User: The target is a bacterial adenine methyltransferase, and the site mixes acidic loops with exposed prolines, aromatic rings and aliphatic side chains. How does a 64-residue minibinder cover the nonpolar surface while satisfying the polar groups beside it?

Target sequence: MKLGFSHEDRNSANVDWYTPPWVFQRLGLDFDLDPCQPPDGIEWIPAKRRFSVHDDGLTQPWSGRVWLNPPYGKHTPAWLERMHNHRNGVALVFARTDCAWFHESVAKADAILFLRGRVKFVDGLGVTGGSGAGSGSMLVAWGRENVDALSAMRDLGHLVHNVKLRGRAL

Starting binder: SQEERNEAEVKKAVKIVAQYTRSFLERMLARTEASLATGKPSKKKAARLRLQIRALRRYLEQNR

The predicted pose of the binder on its target:
């Protein structure tokens, strides 16, 4: 079972798993871009524009608020680095603190919400596969408004800000 | 029959969508309608989208 969007599966009839609608309702944000959608889109993701495998979304221009649920695999670091450099958006990824991309990109984000429990991902029609993901997940925010959205969701997990220790002696 | 199975799925979907706010569901409905009208979905996906639209409309009408 694959979670998130995968370049290898874009030309097949395989079932991909997507972020459930409750995540977007709780965020309460509208996005300008989702660079990792299937070609015919995902109806509940509130993004004005989307890229698919046909667009190569990693290399396209990004603007505005970005929603990122990147394909899991060898290209995950590049996607998260691109979001970090873009600095305005929210990513949903597995909470893999052992991976280099966590330390190189995610840990440098403005906030992380580590979600309690396992996310029940859905197919392209919004129907859950029944069981939760095989791993824990986290929402990662760059930009003040996106951090505020994660803060409003703190009842769903454990929220950590990337503290610059401004004005505080530790 | 197929319509009996379709109606069972719609009833299930109505229960699922009840967990979301009206404003979220209205936006979801608009996007789902656009996907069906202009997204060129496969026959299987189009059938599923029609059931989803039916559920969203039923819920929103019943809960004005």
């Amino acid at each position: 079972m694959k979670l998130g969007f995968s370049h290898e599966d874009r030309n097949s009839a395989n079932v991909d798993w997507y972020t459930p609608p409750w995540v977007f309702q709780r965020l309460g944000l509208d996005f300008d871009l989702d660079p990792c959608q299937p070609p015919d889109g995902i109806e509940w993701i509130p993004a004005k524009r989307r890229f698919s495998v046909h667009d190569d979304g990693l290399t396209q221009p990004w603007s505005g608020r970005v929603w990122l649920n990147p394909p899991y695999g060898k290209h995950t670091p590049a996607w998260l680095e691109r979001m970090h450099n873009h600095r305005n958006g929210v990513a949903l990824v597995f909470a893999r603190t052992d991976c280099a991309w966590f330390h190189e990109s995610v840990a440098k984000a403005d906030a992380i919400l580590f979600l309690r429990g396992r996310v029940k991902f859905v197919d392209g029609l919004g129907v859950t596969g029944g069981s939760g993901a095989g791993s824990g997940s986290m929402l990662v925010a760059w930009g003040r408004e996106n951090v505020d959205a994660l803060s409003a969701m703190r009842d769903l997990g454990h929220l950590v800000h990337n503290v610059k220790l401004r004005g505080r002696a530790l | 029959s197929q319509e009996e199975r379709n109606e069972a799925e719609v009833k299930k979907a109505v229960k699922i969508v009840a967990q979301y706010t009206r404003s979220f569901l209205e936006r979801m409905l608009a996007r789902t309608e656009a996907s069906l009208a202009t997204g060129k979905p496969s026959k299987k996906k189009a059938a599923r989208l029609r059931l989803q639209i039916r559920a969203l409309r039923r819920y929103l009408e019943q809960n004005r």

Expert: All structures and binding effects here come from computation, not measurement. Initially, binder loop residues Y20 and T21, together with F24 on the second helix, sit against the target helix bearing P21, W22, F24 and Q25. Binder M28, R31, S35 and K45 meet the target loop spanning D40 to P46, and binder R48 touches target L125. Each mutation is made in the best design so far, called the reference, and compared with it.

User: Is binding gained or reduced with Y20F?

Expert: Neither; predicted binding is unchanged. Phenylalanine rests on target P21, W22 and Q25 just as tyrosine does, and binder L49 picks up contact with target E43. The hydroxyl seems dispensable in this background. The starting design remains the reference.

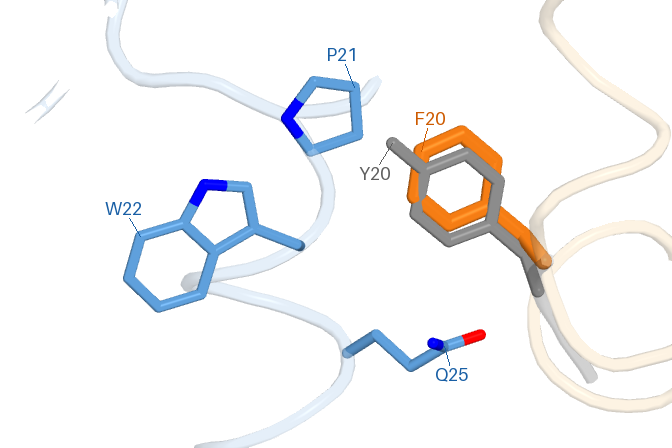
Y20F is shown with the old side chain in gray, the new one in orange, and target P21, W22 and Q25 in blue. In every panel, a dashed line is a polar contact in that particular model; some don't hold up in repeat predictions, and the text doesn't count them.

User: Is binding preserved, improved, or reduced following R31K?

Expert: Reduced, in the prediction. Arginine on the second helix lies against target E43 and P46, whereas the lysine variant cannot be placed reliably. Both are positive, so arginine's reach or flat guanidinium group may be what matters.

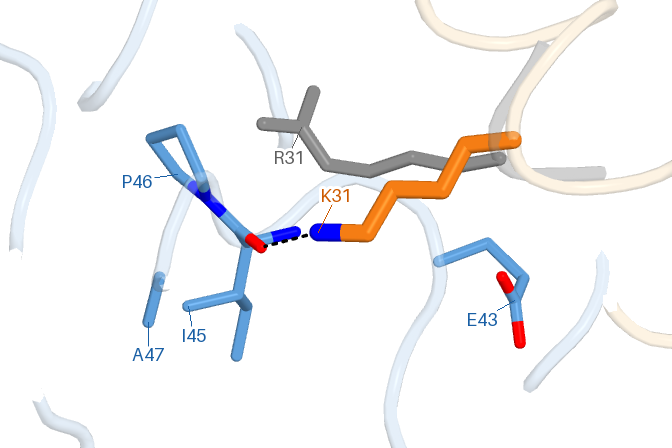
R31K is shown near target E43, I45 and P46.

User: Would you classify binding after L49M as increased, decreased, or unchanged?

Expert: Unchanged, as modelled. Leucine on the third helix only grazes target E43, while flexible methionine settles against it, and binder S42 gains hydrogen bonding to target D40. The added contacts bring no clear benefit, so leucine stays.

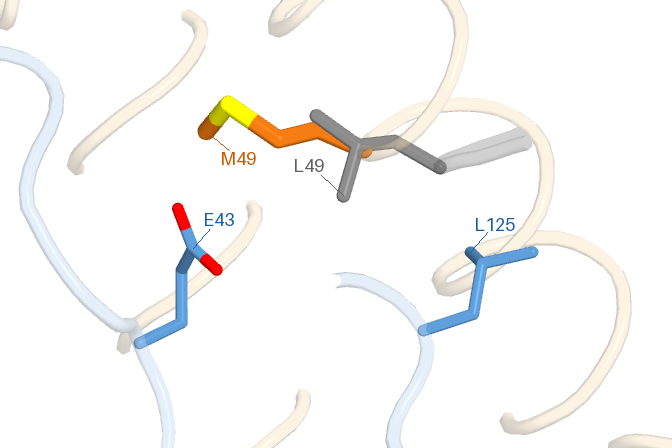
L49M appears with target E43 and L125.

User: Following R48T, how does the binder compare with the reference?

Expert: It is predicted to bind better, and R48T is carried forward. Both side chains touch target L125 from the third helix, but compact threonine may suit that nonpolar neighbor better than a long, charged arginine. Binder S42 also gains a hydrogen bond to target D40, and binder L49 meets target E43, although similar contacts appear in earlier rounds without benefit.

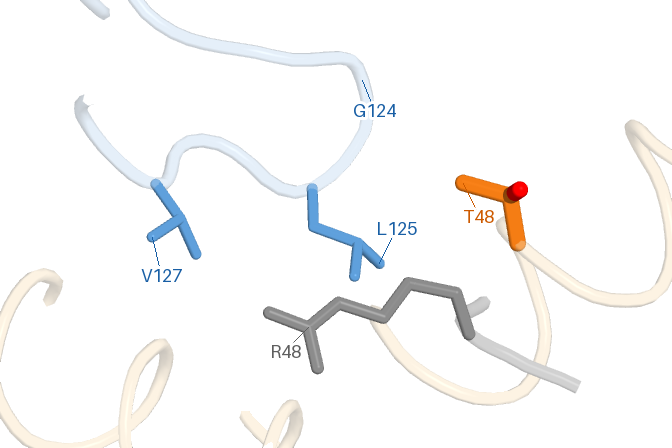
R48T is shown beside target G124, L125 and V127.

User: Does T21D gain or lose binding?

Expert: Neither; computed binding is about the same, and threonine stays. Aspartate keeps this loop position's backbone hydrogen bond and packing with target Q25 but loses the side-chain hydrogen bond. That suggests the threonine hydroxyl is not essential.

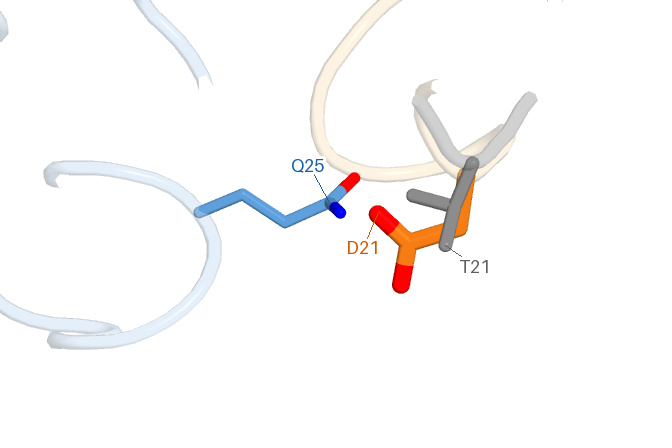
T21D is shown next to target Q25.

User: With T48 in place, is binding preserved, improved, or reduced following Y20F?

Expert: Reduced, according to the prediction. Tyrosine lies on target P21, W22 and Q25, but this time the phenylalanine variant has no dependable bound arrangement. The contacts do not explain the difference from the first round. A mutation tolerated in one background may not be tolerated in another.

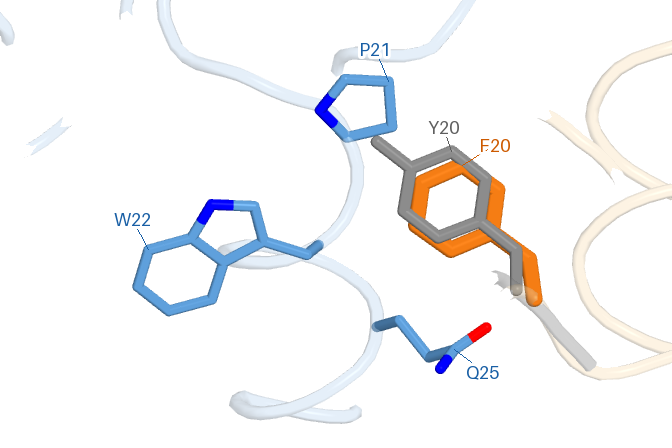
Y20F appears among target P21, W22 and Q25.

User: Classify the effect of S35K on binding as increased, decreased, or unchanged.

Expert: Predicted binding is decreased. Serine on the second helix touches target E43 and hydrogen-bonds to it, while the lysine variant's placement is uncertain. A positive charge might seem suited to a glutamate, but this spot may have room only for a short hydrogen-bond donor.

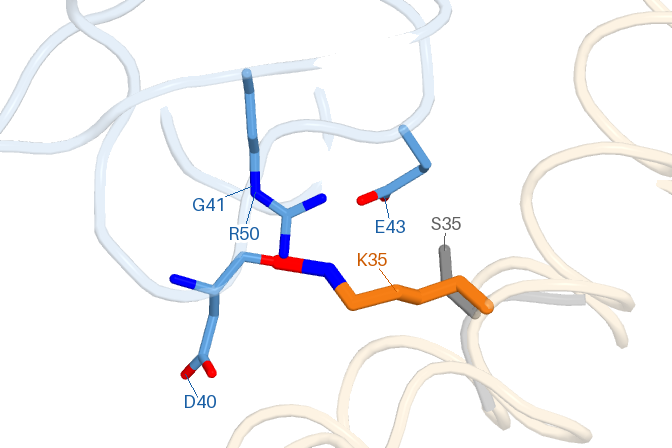
S35K is shown with target D40, G41, E43 and R50.

User: How does the binder carrying K45Y compare with the reference?

Expert: It is expected to bind worse. Lysine on the third helix lies against target D40, hydrogen-bonds to the backbone of target G41 and forms a salt bridge with target E43. Tyrosine touches D40 and G41 and bonds to their backbones, but offers E43 only a neutral hydrogen bond. A long, rigid ring may fit this acidic loop less comfortably.

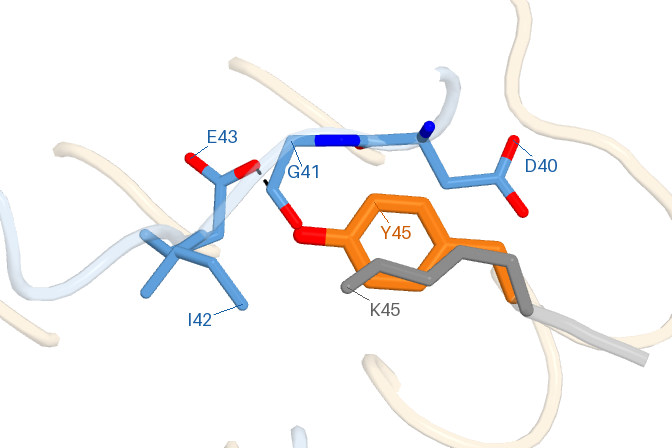
K45Y is shown beside target D40, G41, I42 and E43.

User: Is binding gained or reduced with T21R?

Expert: Reduced, as computed. Threonine bonds to target Q25 through both backbone and side chain, and no trustworthy pose emerges with arginine. Since aspartate is tolerated, arginine's length or positive charge may be the difficulty.

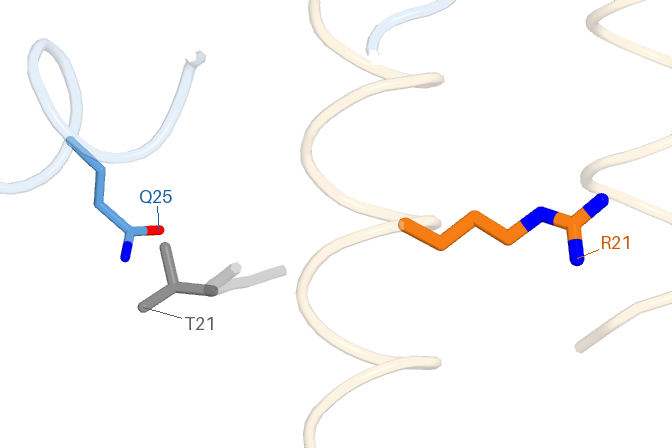
T21R is laid onto the earlier design's pose beside target Q25.

User: Does Y20R preserve, improve, or reduce binding?

Expert: It reduces predicted binding. The arginine variant cannot be positioned with confidence, so its contacts are unknown. A flexible, charged chain is plausibly a poor substitute for tyrosine's ring against target P21, W22 and Q25.

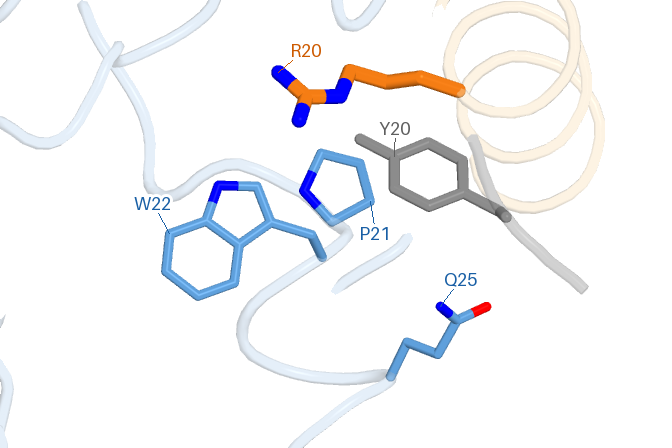
Y20R is overlaid on the earlier design's pose with target P21, W22 and Q25.

User: Is binding increased, decreased, or unchanged by F24L in the binder?

Expert: Decreased, in the prediction. The binder's phenylalanine reaches from the second helix to target P21, F24 and Q25, while the leucine variant finds no reliable placement. Leucine is also hydrophobic, so the ring's size and flat shape probably contribute.

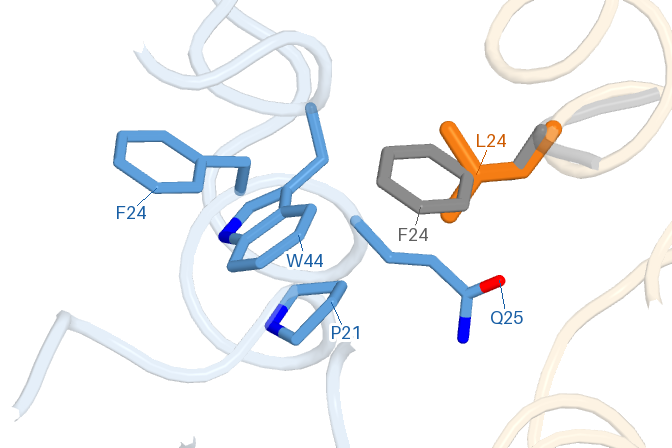
Binder F24L is laid onto the earlier design's pose near target P21, F24, Q25 and W44.

User: Following M28W, how does the binder compare with the reference?

Expert: It is predicted to bind far better, and M28W joins R48T in the reference. Methionine on the second helix touches only target W44. Tryptophan keeps that contact and extends to target P21 and E43. Its broad indole appears to bridge the target's helix and loop, covering surface that methionine leaves open.

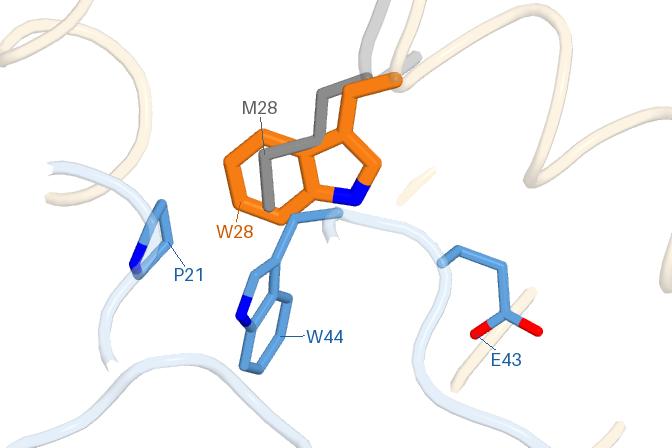
M28W is shown among target P21, E43 and W44.

User: Is binding gained or reduced with K45H?

Expert: Neither; modelled binding holds steady, and lysine stays. Histidine touches target D40 and bonds to its backbone, giving up lysine's links to target G41 and E43. Binder S35 also loses its packing against E43, while binder R31 gains a hydrogen bond to the backbone of target W44. The salt bridge therefore seems replaceable, perhaps because the new bonds compensate.

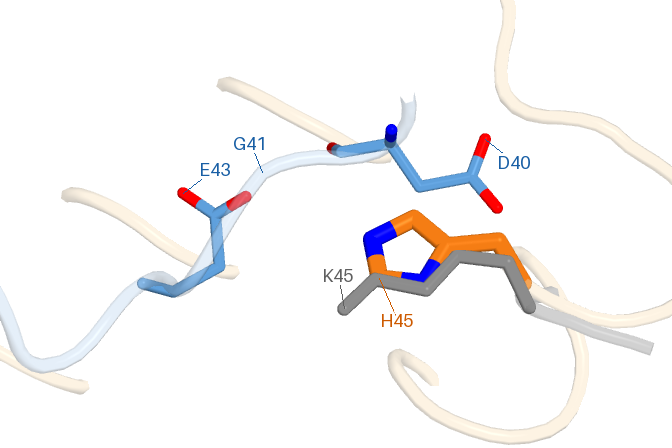
K45H appears with target D40, G41 and E43.

User: With W28 in place, is binding preserved, improved, or reduced following K45Y?

Expert: Reduced again, as predicted. Tyrosine keeps the contact with target D40 and the bond to the target G41 backbone, but the salt bridge to target E43 becomes a hydrogen bond, and binder L49 loses contact with E43. Histidine is tolerated without that salt bridge, so tyrosine's bulk is a likelier cause than lost charge alone.

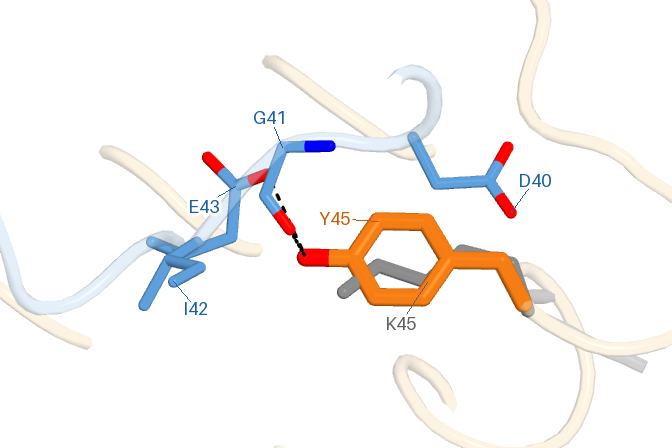
K45Y is drawn alongside target D40, G41, I42 and E43.

User: How would you classify binding after P41Y: increased, decreased, or unchanged?

Expert: Decreased, by the computation. Proline in this binder loop makes no consistent target contact. Tyrosine reaches target D40 and hydrogen-bonds to target R50, and binder Q52 meets target L125, but binder K45 loses its salt bridge to target E43. Proline may help indirectly by holding the loop in a shape that positions nearby residues.

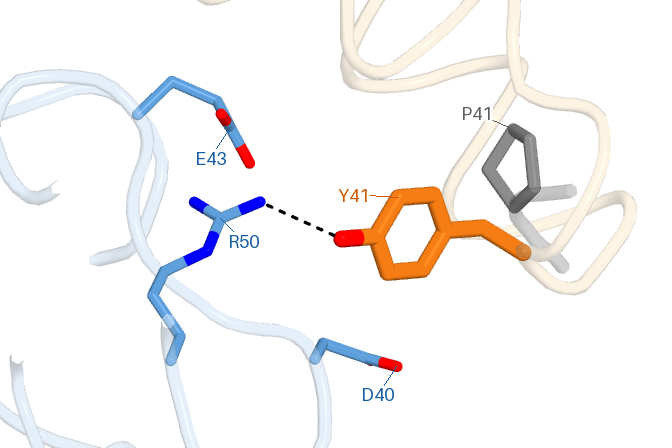
P41Y is shown near target D40, E43 and R50.

User: How does the binder with I16A compare with the reference?

Expert: It is expected to bind better, and I16A is carried forward. Before the mutation, isoleucine on the first helix touches target G126 and V127, whereas alanine touches only V127. Binder R31 now rests against target E43, and binder Q52 against target L125. Trimming the side chain may let the helices seat better, and alanine also favors helix formation.

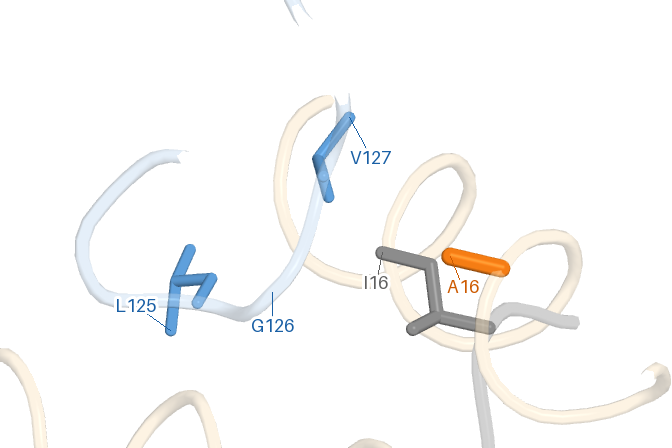
I16A is shown beside target L125, G126 and V127.

User: Is binding gained or reduced with W28I?

Expert: Reduced, as modelled. Isoleucine retains target W44 but loses target P21 and E43, and a new contact between binder L51 and target L125 does not make up the difference. Methionine has the same limited coverage, supporting the inference that this position benefits from tryptophan's breadth.

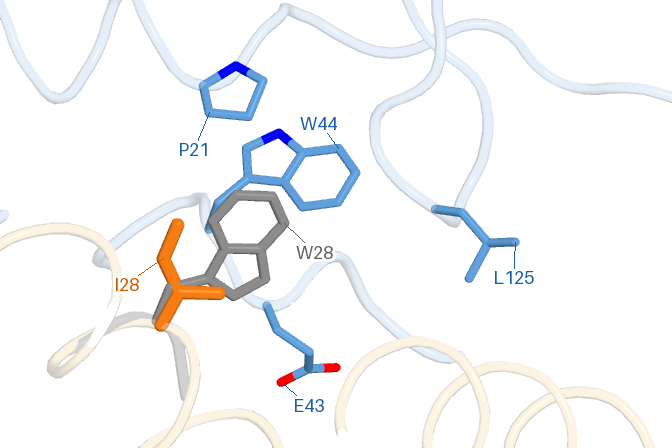
W28I appears with target P21, E43, W44 and L125.

User: Is binding preserved, improved, or reduced following Y20V?

Expert: Greatly reduced, in the prediction. Valine still touches target P21, W22 and Q25, but binder T21 loses its hydrogen bonding to Q25, and binder S42 loses its bond to target D40. Binder Q52 does gain a bond to the target G124 backbone. The short, branched side chain may reach the same patch only by shifting the binder away from other partners.

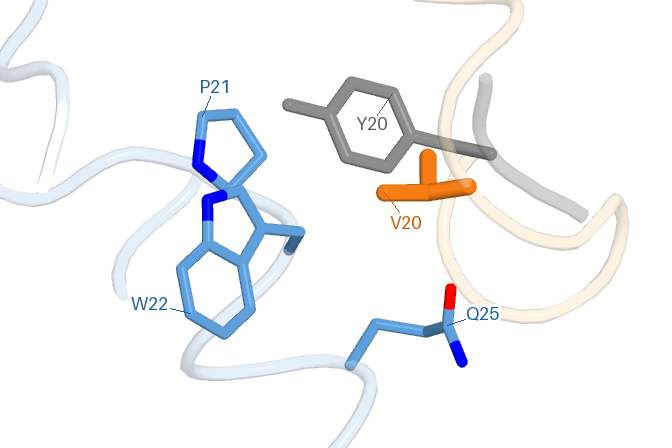
Y20V is shown against target P21, W22 and Q25.

User: Which design comes out best overall?

Expert: The one carrying I16A/M28W/R48T. It is predicted to bind far better than the start, and its interface is modelled with confidence.

Final binder: SQEERNEAEVKKAVKAVAQYTRSFLERWLARTEASLATGKPSKKKAATLRLQIRALRRYLEQNR

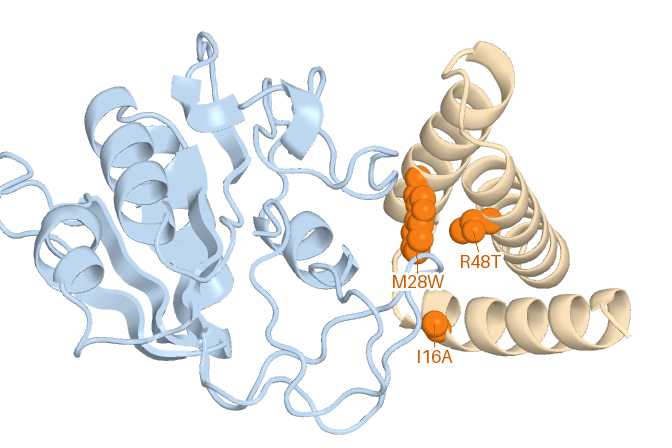
The whole final complex shows the target in pale blue and the binder in pale orange, with the I16A/M28W/R48T side chains as orange spheres.

User: What does this target want from a binder?

Expert: The predictions favor an aromatic core. Binder Y20 and F24 cover the target helix around P21 and Q25, and binder W28 spans target P21, E43 and W44. Beside them, binder position 21 accepts threonine or aspartate, both of which keep a backbone hydrogen bond to Q25.

Along the acidic loop, they favor binder R31 and a small S35 against target E43, lysine or histidine at binder position 45 near target D40, and proline at binder position 41. Near target L125 and V127, the binder's compact T48 and A16 fare better than the larger residues they replace.

The predictions argue against swapping the core aromatics for aliphatic side chains, placing arginine at binder position 20 or 21, lysine at 31 or 35, or tyrosine at 41 or 45. Removing the Y20 hydroxyl is a risk that depends on the background. Overall, they suggest choosing each side chain for its fit, since neither added positive charge nor extra contacts reliably improve predicted binding.